# Antibody Fv variants against a molybdopterin synthase sulfur carrier subunit

The target is the molybdopterin synthase sulfur carrier subunit from Alteromonadaceae.

Target sequence: MIKVLFFAQLRETLGTEQCEVELDSCTINELKQQLIQSQPEWQQALTQANLLVAVNQAMANGQTVVKAGDEVALFPPVTGG

Starting Fv, numbered sequentially along each chain: VH: QVKLVESGGGVVQPGRSLRLSCEASGFTVSFQAMHWVRQAPGKGLEWVAVIMPFNDNTYYADSVKGRFTISRDNSKNTVFMQMDSLRAEDTAVYYCHRREPKVGGIEDYWGQGTLVTVSS VL: DIQMTQSPSTLSASVGDRVTITCRASQFIDDSLAWYQQKPGKAPKLLIYKASNLQSGVPSRFSGSGSETHFTLTISSLQPDDVATYYCQEYYSYPRTFGQGTKVEIK

Backbone model:
Amino acid sequence: MIKVLFFAQLRETLGTEQCEVELDSCTINELKQQLIQSQPEWQQALTQANLLVAVNQAMANGQTVVKAGDEVALFPPVTGG
Amino acid sequence: QVKLVESGGGVVQPGRSLRLSCEASGFTVSFQAMHWVRQAPGKGLEWVAVIMPFNDNTYYADSVKGRFTISRDNSKNTVFMQMDSLRAEDTAVYYCHRREPKVGGIEDYWGQGTLVTVSS
Amino acid sequence: DIQMTQSPSTLSASVGDRVTITCRASQFIDDSLAWYQQKPGKAPKLLIYKASNLQSGVPSRFSGSGSETHFTLTISSLQPDDVATYYCQEYYSYPRTFGQGTKVEIK
Repeated sequence: MIKVLFFAQLRETLGTEQCEVELDSCTINELKQQLIQSQPEWQQALTQANLLVAVNQAMANGQTVVKAGDEVALFPPVTGG
Repeated sequence: QVKLVESGGGVVQPGRSLRLSCEASGFTVSFQAMHWVRQAPGKGLEWVAVIMPFNDNTYYADSVKGRFTISRDNSKNTVFMQMDSLRAEDTAVYYCHRREPKVGGIEDYWGQGTLVTVSS
Repeated sequence: DIQMTQSPSTLSASVGDRVTITCRASQFIDDSLAWYQQKPGKAPKLLIYKASNLQSGVPSRFSGSGSETHFTLTISSLQPDDVATYYCQEYYSYPRTFGQGTKVEIK
């Protein structure tokens, strides 16, 4: 399982603070595709420009590979953190 | 509407092969972990195999390793299971299964099953 | 591989009785446990996920508890519609493992 955490306005927009996905590994872009497939109403929020991503508390990007046991944090596009 | 339809079951002799298909609608198999689960007549459920989305990694129950191969054709939105060197103990109803966590619940879908009978 | 030991194998109770089924994992599985109900000729139906979360559309008389290695499914007041075979399944690692099942009957 890969754990996904949502922060700031994403929590309100998505209606949850977190979810888990049943994947052994993927890129962040692939993770977003899977989340949108499962929750189509999340498409607008998850495809917005400059969405910020961290993996195990380190800043990441759409090409970063994550594995089962990793924690992915998603933030809306804001300055500073 | 999510739907899973298995096909390809039948009666075969030991040592022969069959290929099962699971055709999906209402979602795209390329984005989902897809499972096979079987149930021998009058017996319990046994998980058999999974294929992961994106990387196509596969995992198998020890009872079928080396004999069964799960695969996916994204253009047909279909998952396959090639079953080689079939044995009498492989006789079962084979289910295609999808489970995925979501907000406020889980998506849990099963096909109707396809019967495989391995006998002389 | 993780083994799931389910007990009892068969349970007979009266309508209105409290029914308890247990499932024990041979290794730590956190709360990655599902409970399924299966009636003859039908595919399994998910009742409980993450050990204690009730699936949408499942009657509130069903509840789940436990974590790590010891898990319980409870039916607070058994109904005729609850006659079925119940399975636990761990989804912590691959290969995945079901318990052997518990057949619930009405006396």

All structures and binding outcomes described here are computed predictions, not measurements.

## The VH loops and their neighbors

With VH P101F, the binder is predicted to grip the target about as well as the starting design does. This CDR-H3 proline rests against target E20, whereas phenylalanine lies against target M1, and VH K102 gains contact with target S38. The new contacts bring no net benefit, and proline stays.

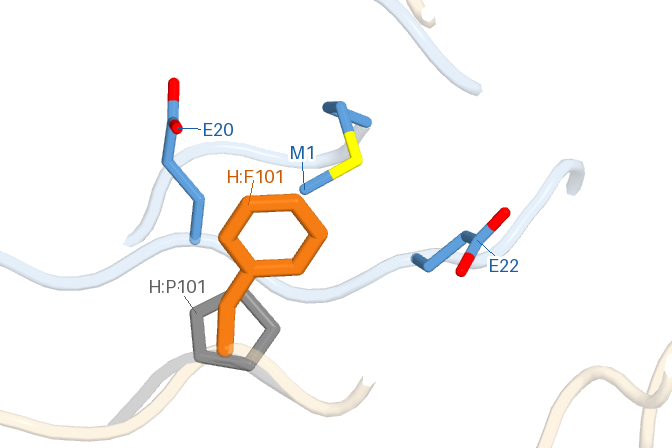
VH P101F with target M1, E20 and E22, showing the old side chain in gray, the new one in orange and target residues in blue. Dashes in these pictures mark polar contacts in a single prediction; only those that persist from model to model count as bonds in the text.

VH Y59G is predicted to be strongly affinity-reducing. In CDR-H2, Y59 joins VH N55 and N57 in hydrogen bonding to target D24, an acidic loop residue. Glycine removes the donor and ring and makes the backbone more flexible. Any of these could matter, but the variant yields no reliable bound structure to examine, and it is dropped.

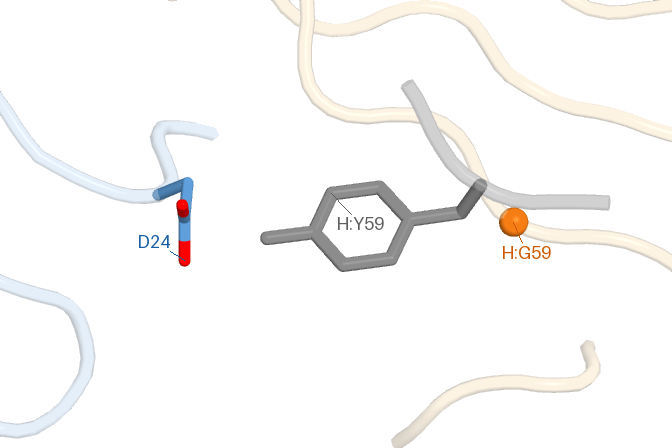
VH Y59G with target D24.

Weaker binding is computed for VH F31H/VL R96K. In CDR-H1, histidine keeps the phenylalanine's contact with target Q37, a helix residue, and adds a hydrogen bond to it. In CDR-L3, lysine preserves the salt bridge to target E22. These contacts do not explain the loss, and this trial cannot assign it to either substitution. Neither is kept.

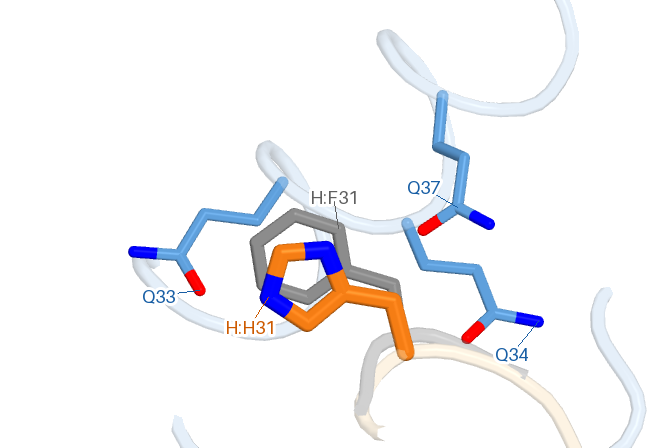
VH F31H with target Q33, Q34 and Q37.

Predicted engagement of the target by the VH F31Y/M52Q variant is essentially unchanged. Tyrosine still lies against target Q37, and its backbone hydrogen bonds to target Q34. In CDR-H2, glutamine gives up methionine's contact with target L23, stays against target D24 and hydrogen bonds to that residue's backbone. Polar gains may offset the lost nonpolar contact. The pair is not adopted.

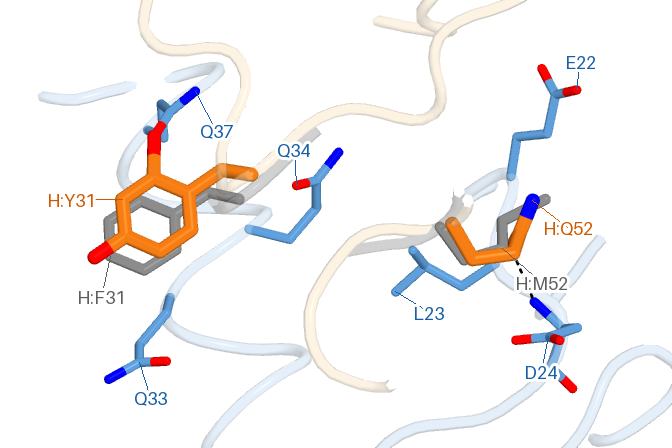
VH F31Y/M52Q with target E22, L23, D24, Q33, Q34 and Q37.

With VH Q32T/N55H, the modelled grip on the target is worse. Glutamine in CDR-H1 only grazes target Q34, Q37 and S38, and the shorter threonine grazes Q37 alone. Histidine replaces asparagine's hydrogen bonds to target D24 and S25 with bonding to target E30, while VH N57 settles against D24. Either substitution could be responsible, and both are discarded.

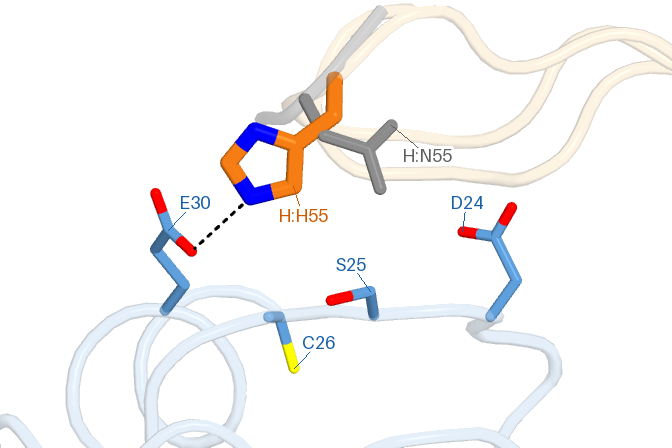
VH N55H with target D24, S25, C26 and E30.

VH F54Y is predicted to be affinity-neutral. This CDR-H2 ring lies between the target's loop residue L23 and helix residues E30 and Q34. Tyrosine stays against L23 and E30 and meets Q34 through a hydrogen bond, while VH P101 and VL Y91 gain contacts with target E22 and M1, respectively. The site appears to accept either ring, and phenylalanine remains.

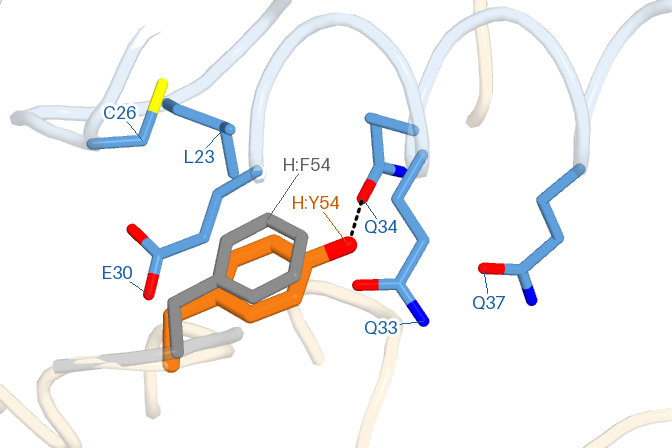
VH F54Y with target L23, C26, E30, Q33, Q34 and Q37.

For VH P101R, the computed binding is weaker. Like proline, arginine rests against target E20, but it forms no salt bridge despite the opposite charges. VH T28 gains a hydrogen bond to target Q37, and VH E100 loses its packing against target S38. Since phenylalanine is tolerated here, an unpaired charge is a likelier cause than the loss of proline itself. The starting design remains the best so far.

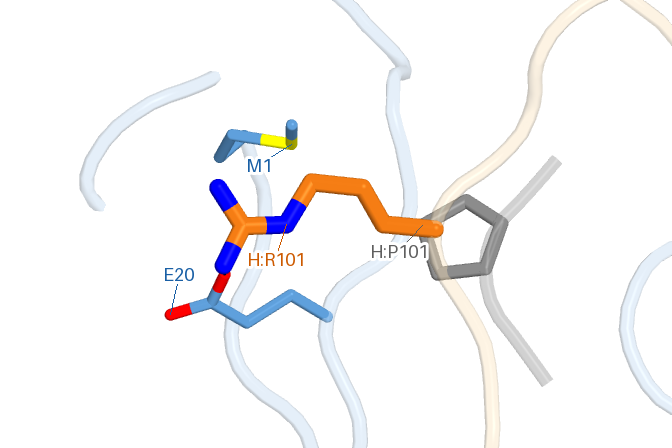
VH P101R with target M1 and E20.

## Around target M1, E20 and E22, and the helix face

Engagement by the VL S32Y variant is predicted to intensify. Serine at this CDR-L1 position makes no consistent contact with the target. Tyrosine reaches target M1 and the strand residue E20, lying against both and hydrogen bonding to E20. Its ring suits the methionine and the aliphatic part of the glutamate, and its hydroxyl suits the carboxylate. This variant becomes the best design so far.

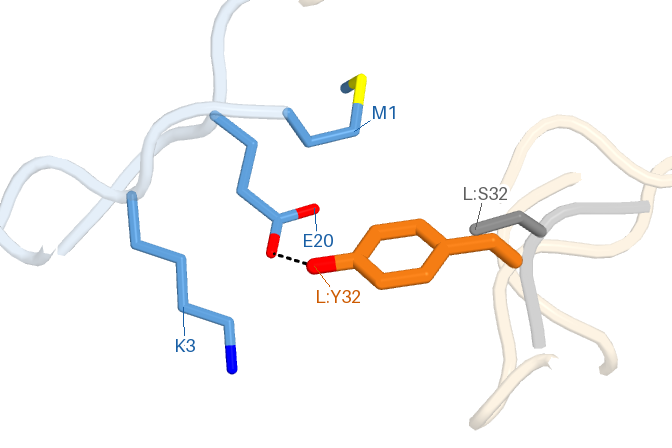
VL S32Y with target M1, K3 and E20.

With VL R96K alone, the binder is expected to hold the target about as well as the best design so far. Lysine keeps the salt bridge to target E22 and also lies against that residue, while VH Q32 loses a hydrogen bond to target Q37. This points to VH F31H as the likelier source of the earlier pair's loss, although the background now differs. Arginine is retained.

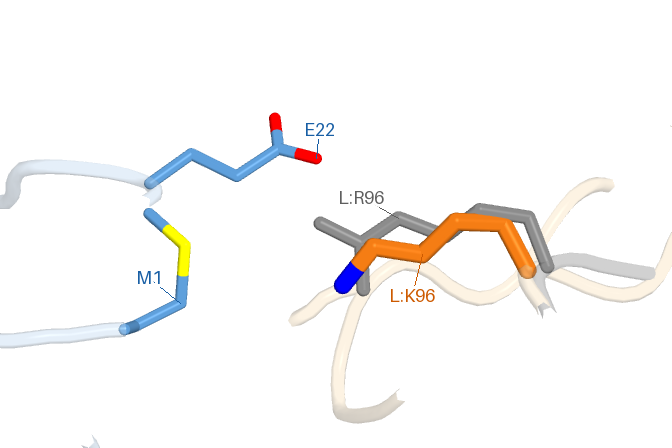
VL R96K with target M1 and E22.

The VH F31Y/R98L pair is predicted to enhance affinity. The ring at VH 31 shifts its contacts from target Q33 and Q37 to Q34 and Q37. At the base of CDR-H3, neither arginine nor leucine touches the target consistently, so any effect there is presumably indirect, perhaps through loop shape or charge. The contacts do not clearly explain the gain. Both substitutions enter the best design so far.

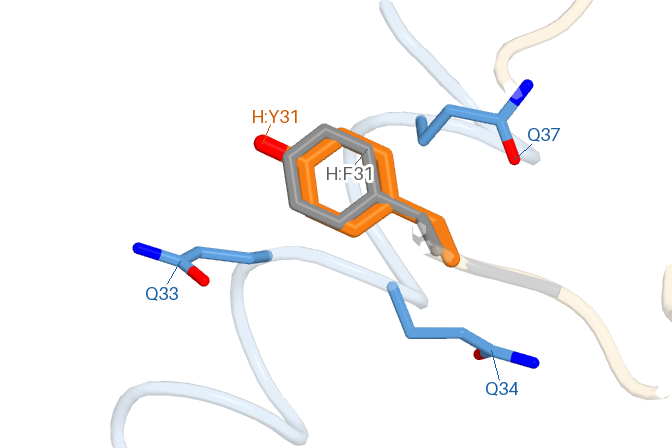
VH F31Y with target Q33, Q34 and Q37.

The computation gives weaker binding for VL Y32F. The ring stays against target M1 and E20, but the hydrogen bond to E20 disappears with the hydroxyl. Elsewhere, VH A33 and H35 lose contact with target E22 as VH R99 forms a salt bridge to it, and hydrogen bonding to target Q37 passes from VH Q32 to VH T28. The missing hydroxyl is the likely cause, though the rearrangement may contribute. Tyrosine stays.

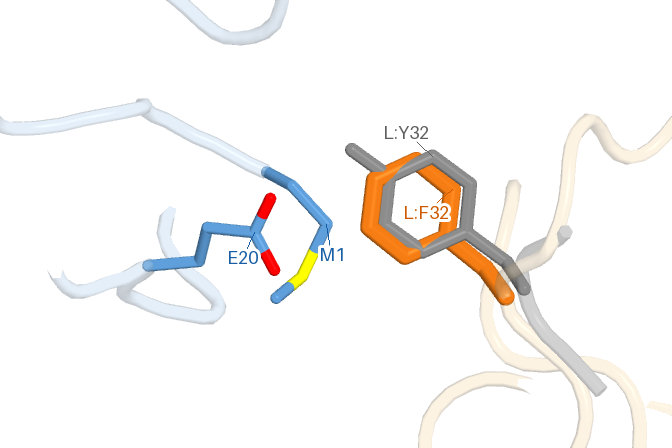
VL Y32F with target M1 and E20.

## The VH loops along target L23, the helix and W42

Modelled engagement of the target strengthens with VH Q32F. In the best design so far, this glutamine hydrogen bonds to target Q34, Q37 and S38. Phenylalanine lies against the same residues, and VH Y31 gains contact with target Q33. Although this helix face is polar, a broad ring probably serves it better than exposed hydrogen bonds that compete with water. The substitution is carried forward.

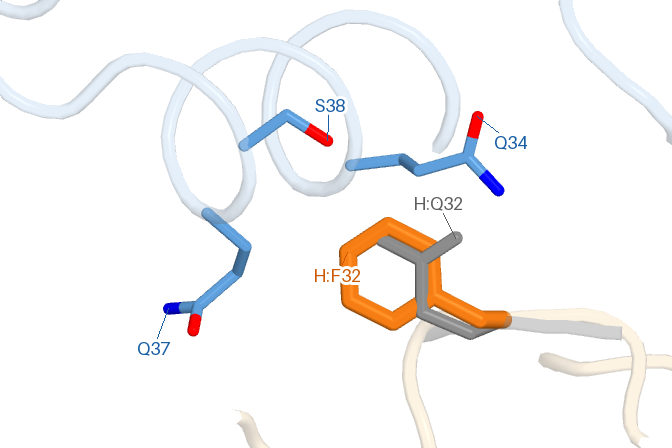
VH Q32F with target Q34, Q37 and S38.

With VH P53D, the predicted grip is far worse. Proline sits against target L23 and restricts the CDR-H2 backbone. Aspartate would remove that restraint and put a negative charge beside a leucine flanked by the acidic target residues E22 and D24. No dependable complex emerges, so these explanations remain inferences. Proline is kept.

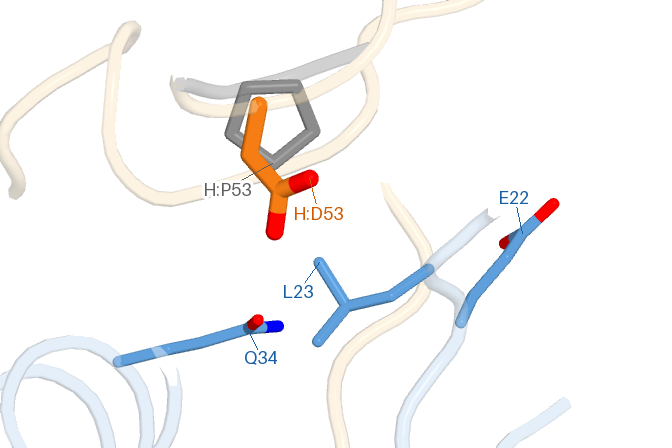
VH P53D with target E22, L23 and Q34.

VH V103P is expected to leave affinity about the same. Valine in CDR-H3 rests against target Q39 and W42. Proline keeps those contacts and also reaches target T16, while the VH P101 backbone gains a hydrogen bond to target S38. Either compact nonpolar residue seems to suit the tryptophan, and valine remains.

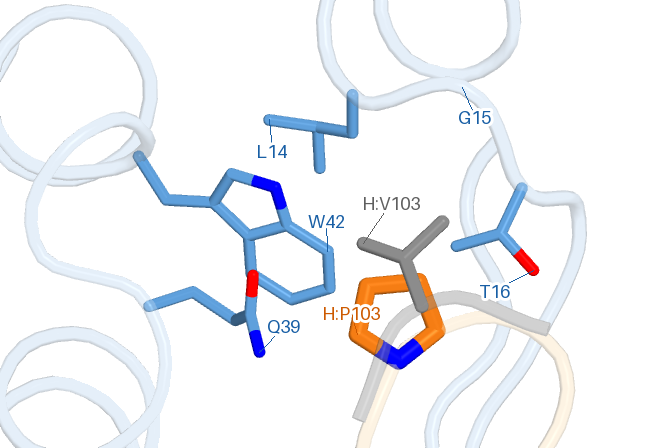
VH V103P with target L14, G15, T16, Q39 and W42.

## VH and VL contacts with the acidic stretch and the helix

Computed binding for VH N55H/VL R96Y is essentially unaltered. Histidine loses asparagine's hydrogen bonds to target D24 and the S25 backbone and only brushes target S25, C26 and E30, while VH F54 gains contact with C26. Tyrosine replaces the salt bridge to target E22 with a hydrogen bond and packing. Neither original interaction appears indispensable, although the substitutions could be offsetting each other. The pair is not adopted.

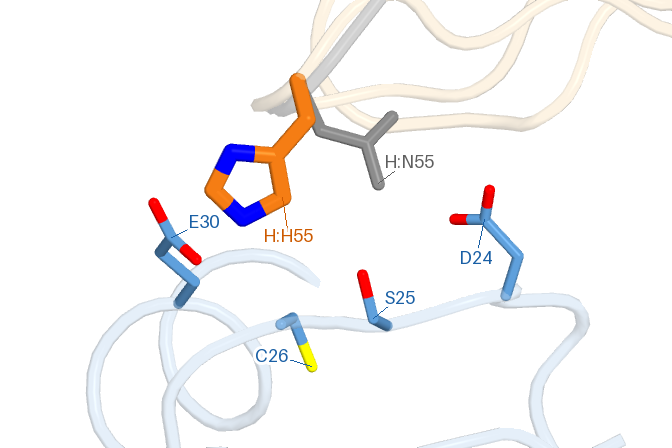
VH N55H with target D24, S25, C26 and E30.

Predicted engagement persists unchanged with the reversion VH Y31F. Both rings lie against target Q33 and Q37, and the hydrogen bond to target Q34 survives because it comes from the binder's backbone. The hydroxyl therefore seems dispensable, which suggests that VH R98L supplied the earlier joint gain, although it is never tested alone. Tyrosine stays in place.

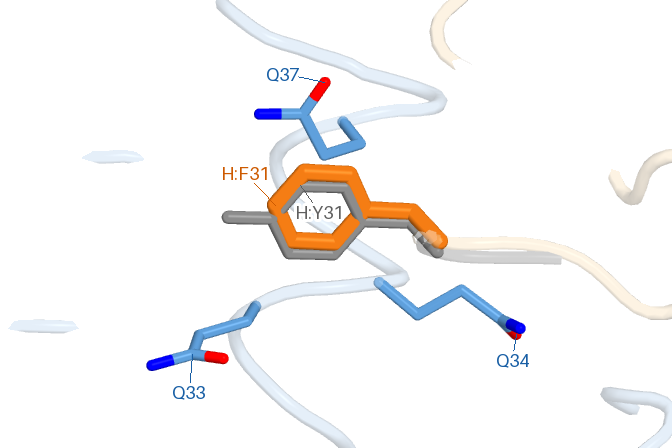
VH Y31F with target Q33, Q34 and Q37.

With VL Y32F, now tried alongside VH F32, the binder is again predicted to grip the target less well. The ring keeps its contacts with target M1 and E20 but loses the hydrogen bond. This time VH K102 gains contact with target Q39, and VH E100 loses packing against target S38. The peripheral changes differ between the two trials, so the shared loss of the bond to E20 is the most plausible cause. Tyrosine is retained.

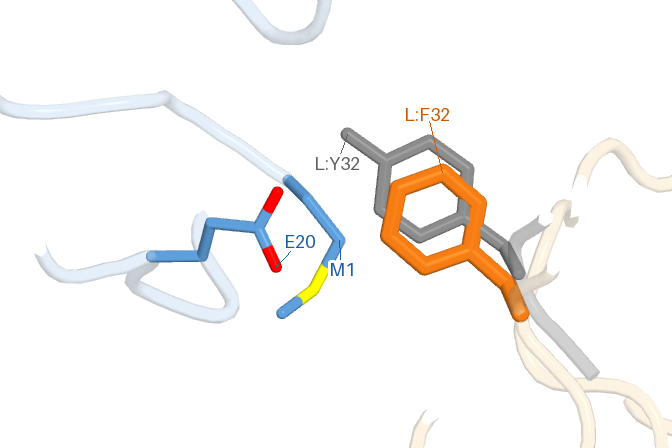
VL Y32F with target M1 and E20.

## The complete interface

The best design overall carries VH F31Y/Q32F/R98L and VL S32Y. It is predicted to bind far better than the starting design, and its interface is modelled with confidence.

Final sequence: VH: QVKLVESGGGVVQPGRSLRLSCEASGFTVSYFAMHWVRQAPGKGLEWVAVIMPFNDNTYYADSVKGRFTISRDNSKNTVFMQMDSLRAEDTAVYYCHLREPKVGGIEDYWGQGTLVTVSS VL: DIQMTQSPSTLSASVGDRVTITCRASQFIDDYLAWYQQKPGKAPKLLIYKASNLQSGVPSRFSGSGSETHFTLTISSLQPDDVATYYCQEYYSYPRTFGQGTKVEIK

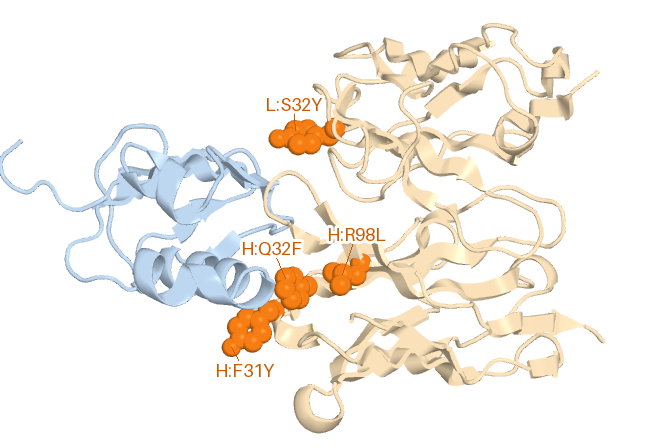
The final complex, with the target in pale blue, the binder in pale orange and side chains that differ from the start as orange spheres.

The predictions favor aromatic side chains on both flanks of the site. At VL 32, target M1 and E20 call for tyrosine, with both its ring and its hydroxyl. Against the target's helix residues Q33, Q34, Q37 and S38, they favor phenylalanine at VH 32 and either phenylalanine or tyrosine at VH 31. Leucine at VH 98 is probably helpful despite making no steady contact.

In the center, target L23 is covered by nonpolar residues: VH M52, VH P53 and an aromatic ring at VH 54. The acidic residues around it are met by donors and positive charges. Target D24 takes hydrogen bonds from VH Y59, N57 and N55, with N55 apparently replaceable in some settings. Target E22 pairs with arginine or lysine at VL 96 and bonds to VH H35 and VL Y94, while target E20 pairs with VL K50. In CDR-H3, VH E100 bonds to target S38, and valine or proline at VH 103 suits target W42.

The predictions argue most strongly against glycine at VH 59 and aspartate at VH 53. They also disfavor phenylalanine at VL 32, arginine at VH 101 and, less certainly, histidine at VH 31. An added hydrogen bond does not by itself ensure better predicted binding, since the hydroxyl that counts beside target E20 brings no benefit at VH 54.